# Designing a minibinder for KaiB, mutant by mutant

The target is the bacterial circadian clock protein KaiB: MDRYLLKLYVTGLTSRSQRAMATLRRLCEAELAGHYELLVVDVLERPELAERDKVLATPTLIKELPEPERRIIGDLSDPARVLAALELQAATRPSEPTAAEAD

The starting design is a 94-residue minibinder: SLSEEELYEKVAKALEKAIDKYNNGEISEFQFASKLKKIIRKAKKNIKKRASYGEVVSEEKKLNKFVAKYLKKRGFKVIGDDLIIDLRGIKYLL

Predicted structure:
């Protein structure tokens, strides 16, 4: 099983940022079960990193590894959308990805 | 402005207060990381007011090492030159 490298950009301590973080923690614990690294970056503190990653809005969640890079912007409230958008595989779910899983 | 000793005493007190709130469940991991960032930012601002040109970087590195040591002593996992804290498997860039 691949190890997922994830980066979450937020802007300060807002209710939107807190909800995104809470949802993402639940998702990672429930679906990725220790097969992930998640780095949280505050754009207010490190704007140069957000600029380098071309982050235009927050929250933005980026899957850097495994390739290809994927990102989801704005609404992270639906775990199923996040899993699909980033092409994540649940650690405790059916066997590794096949053409049959795509649907 | 604050002396170096006074600055570090204030930083230590602020870190301890934030740690106690986090350990007592009064604030979330995200809120804790936010408080740590504010403490560090405020201290670095004080260094910039005080330090001559050419010493700011070295004084900020010294502060980062102090904060890292403090957090590690209190049982937190702290990683790397950028001062990253690991809270229950999620890393926050401070």

The site on KaiB includes the loop residue Leu13, a helix bearing Gln18, Met21 and Arg25, and a strand running through Leu38, Val40 and Asp42 toward Glu45 and Arg46. The binder's second helix lies across this surface, while its second strand pairs with the KaiB strand through backbone hydrogen bonds.

Every structure and binding effect described here is computed, not measured. Each mutant is made from, and compared with, the working design, meaning the best so far.

## 1. F30S

What happens when Phe30, in the binder's second helix, shrinks to serine?

Prediction: Binding is expected to weaken greatly. Phe30 rests against KaiB's Val10, Leu13, Ser17, Gln18 and Met21, a surface serine probably cannot cover. No reliable bound arrangement emerges.

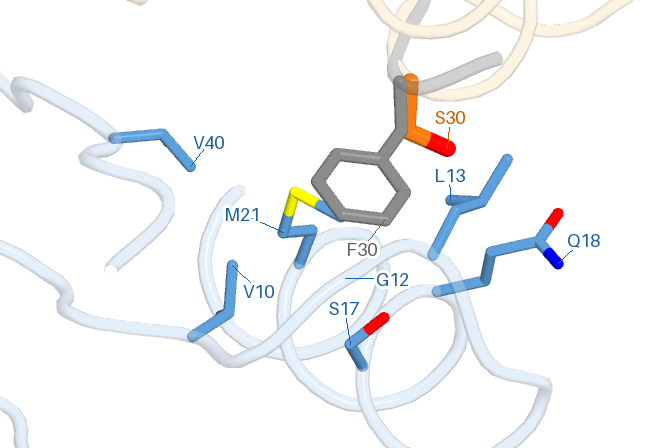
F30S beside KaiB's Leu13, Gln18 and Met21, with the old side chain gray, the new one orange and target residues blue. In every panel, a dashed line is a polar contact in that particular model; the description keeps to bonds found in a majority of the models.

## 2. R88S/Y92M

How does the binder fare with serine at loop position 88 and methionine at strand position 92?

Prediction: The pair is predicted to weaken binding sharply. Arg88 lies against KaiB's Arg25 and makes a backbone hydrogen bond to it, while Tyr92 covers KaiB's Met21 and Val40. The mutant cannot be placed with confidence, and either mutation could be responsible.

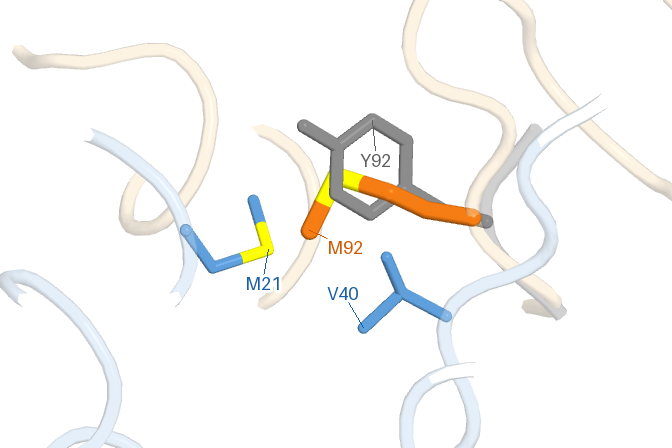
Y92M with KaiB's Met21 and Val40.

## 3. S34D

What does aspartate do in place of Ser34, in the binder's second helix?

Prediction: It is predicted to strengthen binding, and S34D joins the working design. Serine only grazes KaiB's Leu13, whereas aspartate settles against it. The fuller contact may help, although the new negative charge sits close to KaiB's Asp42, so the contacts explain the gain only partly.

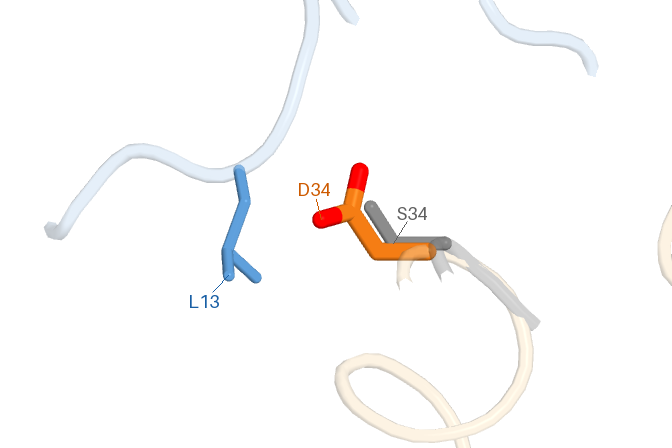
S34D next to KaiB's Leu13.

## 4. S28N/N64R

What if the binder's loop residue Ser28 becomes asparagine and Asn64, in its third helix, becomes arginine?

Prediction: Modelled binding strengthens, and both mutations carry forward. Asn28 hydrogen-bonds to KaiB's Gln18, where serine had no lasting contact. Position 64 has no steady partner before or after.

The binder's Phe30 also trades KaiB's Val10, Leu13 and Ser17 for Ala22, and the binder's Arg41 gains a hydrogen bond to the backbone of KaiB's Leu44. The longer reach of Asn28 is a plausible cause, but neither mutation is tested alone.

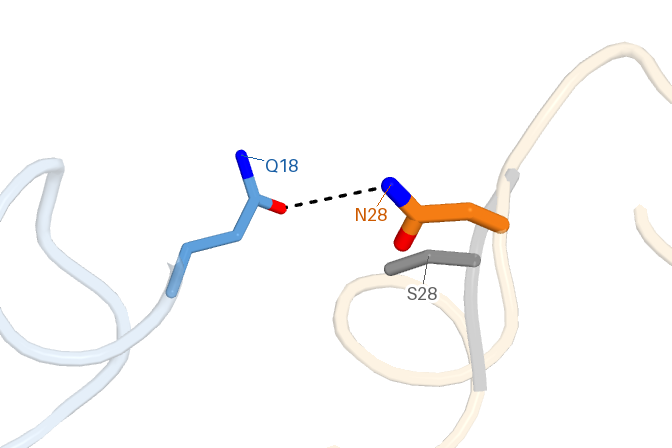
S28N with KaiB's Gln18.

## 5. D34I

How does nonpolar isoleucine compare with the binder's Asp34?

Prediction: Binding is predicted to be far weaker. Both side chains touch KaiB's Leu13, so that contact alone is not enough. With isoleucine, the binder's Lys37 loses its salt bridge to KaiB's Asp42, and the binder's Phe30 and Arg41 give up the contacts they just gained. Aspartate may help seat this helix.

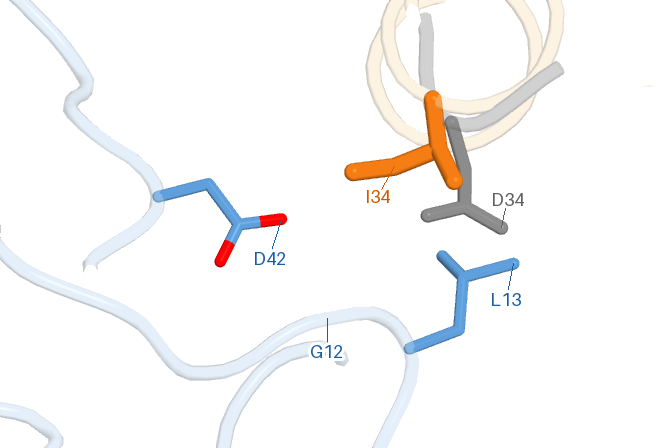
D34I near KaiB's Gly12, Leu13 and Asp42.

## 6. N28S/F30W

What follows from returning binder position 28 to serine and enlarging Phe30 to tryptophan?

Prediction: Together they are predicted to weaken binding greatly. Trp30 spreads from KaiB's Leu13 to Val40 and hydrogen-bonds to the Leu13 backbone. However, the binder loses its hydrogen bonds to KaiB's Gln18 and Leu44, and its Gln31 comes off KaiB's Leu13. The larger ring may displace its neighbors, though removing Asn28 could also explain the loss.

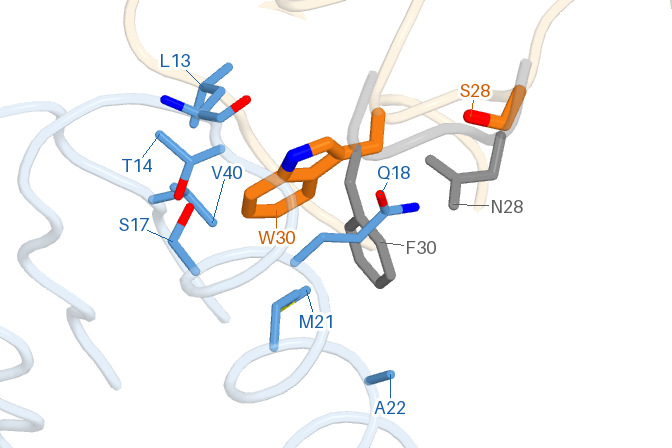
N28S/F30W among KaiB's Leu13, Gln18, Met21 and Val40.

## 7. Q31N/Y92V

What happens when the binder's helical Gln31 shortens to asparagine and Tyr92 to valine?

Prediction: Computed binding weakens steeply. Position 31 exchanges contact with KaiB's Leu13 for a hydrogen bond to Gln18, and the binder's Lys37 gains a salt bridge to KaiB's Glu45. Valine, though, scarcely reaches KaiB's Val40. The lost nonpolar contact may outweigh the polar gains.

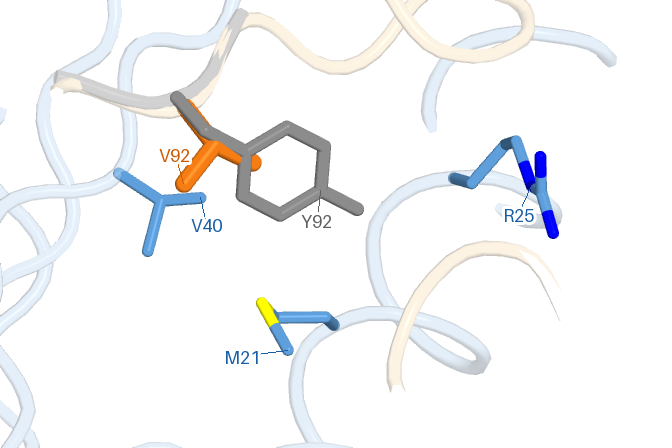
Y92V with KaiB's Met21, Arg25 and Val40.

## 8. L87D/R88D

How do two aspartates behave where the binder's first strand runs into a loop?

Prediction: They are predicted to weaken binding severely. Leu87 and Arg88 sit near KaiB's positive Arg25, so acids might seem suitable. Yet Asp87 finds no steady partner, and Asp88 ends up near KaiB's Glu29, which probably repels it. The binder's Ile84 also leaves KaiB's Leu39.

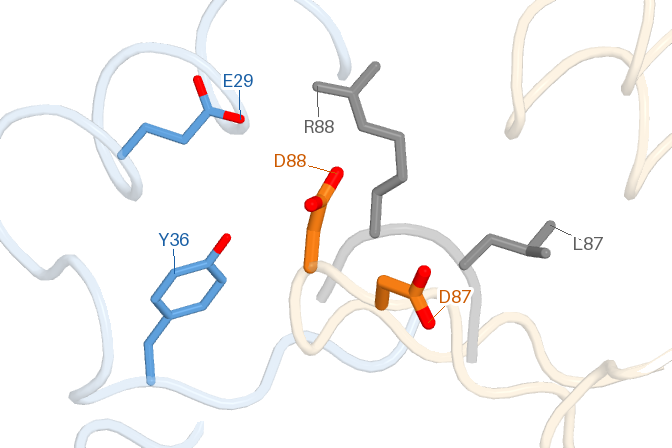
L87D/R88D near KaiB's Glu29 and Tyr36, with the old binder overlaid on the mutant's pose.

## 9. F30L/I84Y

What about leucine at binder position 30, with tyrosine replacing Ile84 in the first strand?

Prediction: Much weaker binding is expected. Tyr84 keeps isoleucine's contact with KaiB's Leu39. Leu30 touches KaiB's Leu13, Gln18 and Met21 but misses Ala22 and Arg25, which phenylalanine reaches. Poorer coverage of that helix may matter, as may tyrosine's bulk.

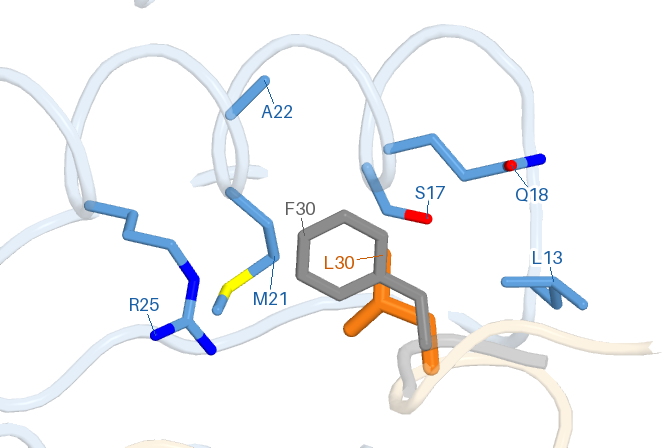
F30L among KaiB's Leu13, Gln18, Met21, Ala22 and Arg25.

## 10. F30K/R41K

What if lysine replaces both Phe30 and Arg41 in the binder's second helix?

Prediction: Predicted binding weakens drastically, with no dependable model of the complex. Lys30 puts a charge in place of a ring that lies on the KaiB helix. Lys41 stays positive but may not reproduce arginine's hydrogen bond to KaiB's Leu44 and salt bridge to Glu45.

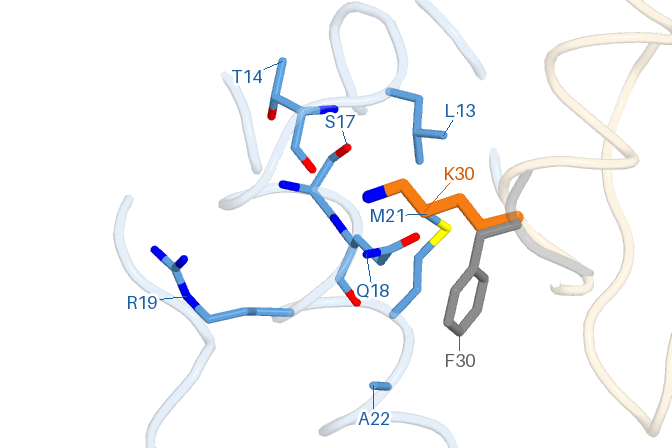
F30K overlaid on the working design's pose, near KaiB's Gln18, Met21 and Ala22.

## 11. R41M/Y92F

How does the binder respond when Arg41 becomes methionine and Tyr92 becomes phenylalanine?

Prediction: This mutant is predicted to bind far more weakly. Phe92 retains KaiB's Val40 and adds Leu13 and Met21. Uncharged Met41, however, loses the bonds to KaiB's Leu44 and Glu45. That seems the likelier cause, but the binder's Gln31 and Ile90 lose contacts too, and the tyrosine hydroxyl could matter.

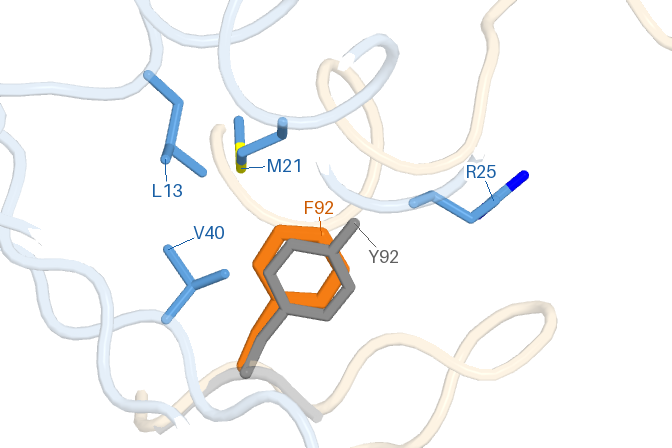
Y92F with KaiB's Leu13, Met21, Arg25 and Val40.

## 12. Q31Y/K91I

What comes of tyrosine at binder position 31 and isoleucine at strand position 91?

Prediction: The pair is predicted to weaken binding greatly, and the binder docks differently. Lys91 pairs with the backbone of KaiB's Leu38 and Val40, whereas Ile91 pairs with KaiB's Arg71 and Ile73. Tyr31 has no stable contact to replace KaiB's Leu13. Side chains apparently influence where a backbone pairs.

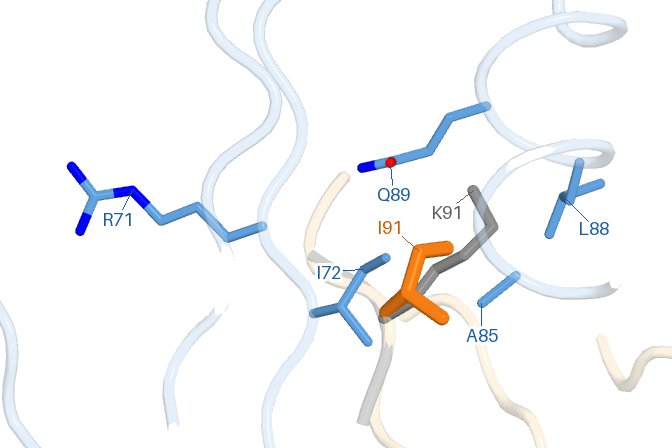
K91I near KaiB's Arg71, Ile72, Ala85 and Gln89, with the old binder overlaid on the mutant's pose.

## 13. F30K

What does lysine at binder position 30 do on its own?

Prediction: It is enough to weaken predicted binding severely, leaving no trustworthy placement. Phenylalanine covers KaiB's Gln18, Met21, Ala22 and Arg25, and burying a flexible, charged side chain there is probably costly.

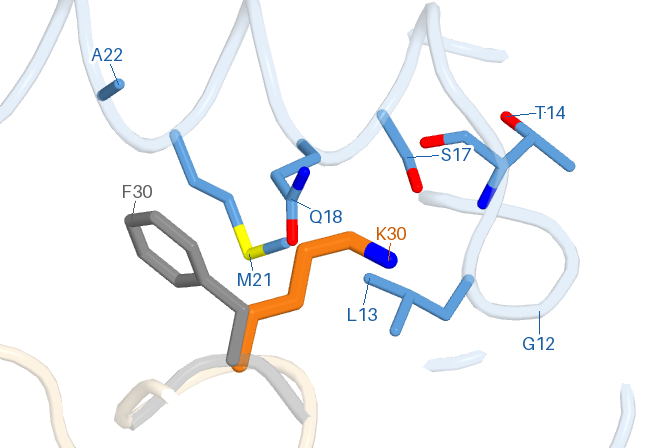
F30K overlaid on the working design's pose, beside KaiB's Leu13, Gln18 and Met21.

## 14. D82N

What happens when the binder's loop residue Asp82 becomes neutral asparagine?

Prediction: Computed binding is about unchanged, and the working design keeps aspartate. Asp82 only brushes KaiB's Arg46 and Asn82 has no persistent contact, so little seems to be at stake in this arrangement.

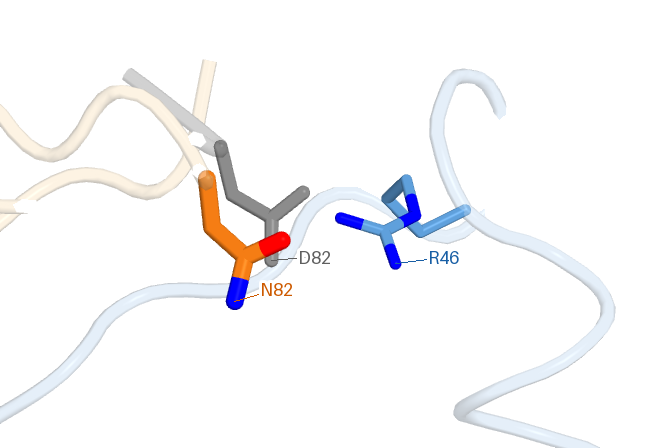
D82N near KaiB's Arg46.

## 15. L83P/R88K

What do proline at position 83 and lysine at position 88, both in binder loops, bring?

Prediction: They are predicted to strengthen binding, and both enter the working design. Arg88 holds its charge close to KaiB's Arg25, while Lys88 makes a backbone hydrogen bond to that residue instead. Position 83 has no steady target contact either way, but neighboring Asp82 now forms a salt bridge with KaiB's Arg46. Less repulsion, a stiffer loop or both may contribute.

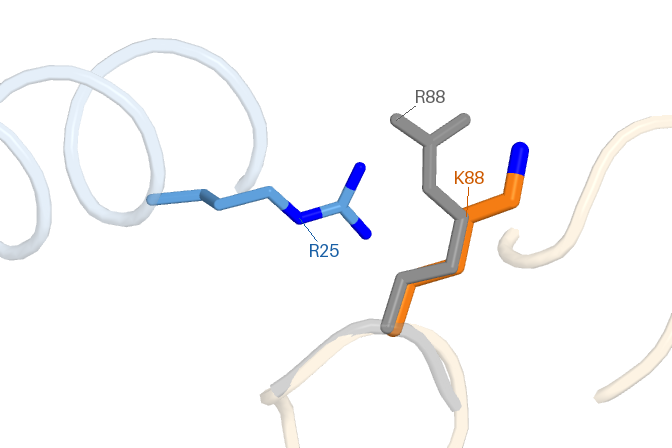
R88K with KaiB's Arg25.

## 16. D82W/Y92R

How does the binder fare with tryptophan for Asp82 and arginine for Tyr92?

Prediction: Expected binding weakens sharply, and the bound geometry is uncertain. Tryptophan cannot keep the salt bridge to KaiB's Arg46, and arginine brings charge to where tyrosine rests on KaiB's nonpolar Val40. Either could be damaging.

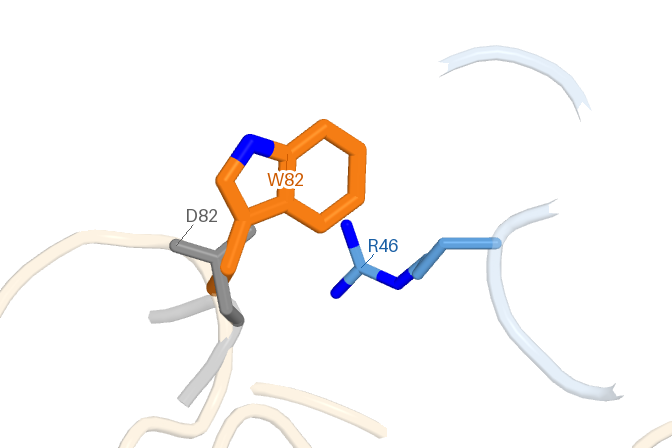
D82W overlaid on the working design's pose, near KaiB's Arg46.

## 17. N28L/F30L

What if the binder's Asn28 and Phe30 both become leucine?

Prediction: Binding is predicted to weaken. Leu28 has no polar side chain to hydrogen-bond with KaiB's Gln18, and Leu30 again touches KaiB's Leu13 while missing Ala22 and Arg25. Both losses plausibly contribute.

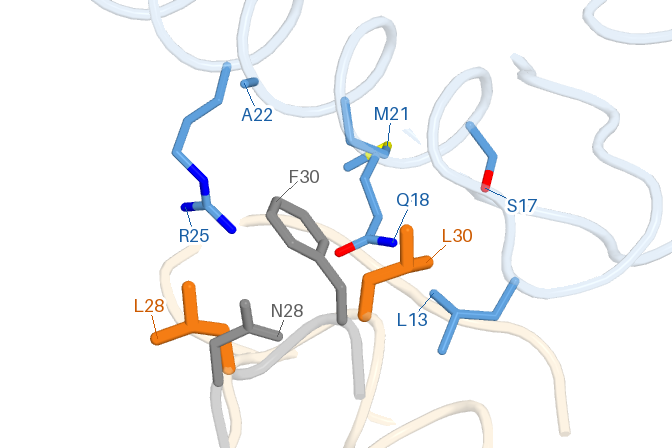
N28L/F30L among KaiB's Leu13, Gln18, Met21, Ala22 and Arg25.

## What KaiB wants from a binder

The best design overall is mutant 15, which carries S28N/S34D/N64R/L83P/R88K and is predicted to bind far more strongly than the start, with a confidently modelled interface: SLSEEELYEKVAKALEKAIDKYNNGEINEFQFADKLKKIIRKAKKNIKKRASYGEVVSEEKKLRKFVAKYLKKRGFKVIGDDPIIDLKGIKYLL

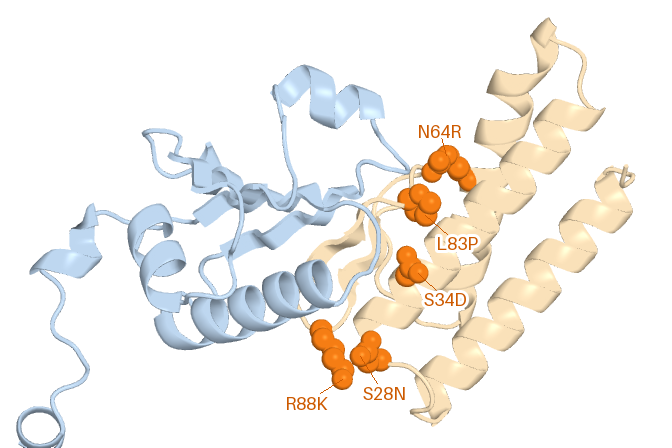
The final complex, with KaiB pale blue, the binder pale orange and side chains that differ from the start as orange spheres.

The predictions favor phenylalanine at binder position 30, lying on the KaiB helix around Met21. Serine and lysine each weaken predicted binding greatly, while leucine and tryptophan fare worse in combination with other mutations. Around this ring, the favored binder residues are polar: Asn28 for KaiB's Gln18, Gln31 and Asp34 against KaiB's Leu13, and positive Lys37 and Arg41 facing KaiB's Asp42 and Glu45.

They also favor a binder strand from Ile90 to Leu93 that pairs with KaiB's Leu38 and Val40, with tyrosine at position 92, although that residue is never varied alone. In the binder's loops, the preferred combination has Pro83, Lys88 beside KaiB's Arg25, and Asp82 toward KaiB's Arg46.

The changes to avoid are a small or charged residue at position 30, isoleucine at position 34, and paired acids at positions 87 and 88. Added contact in one place is also disfavored when it comes with broken hydrogen bonds or salt bridges elsewhere.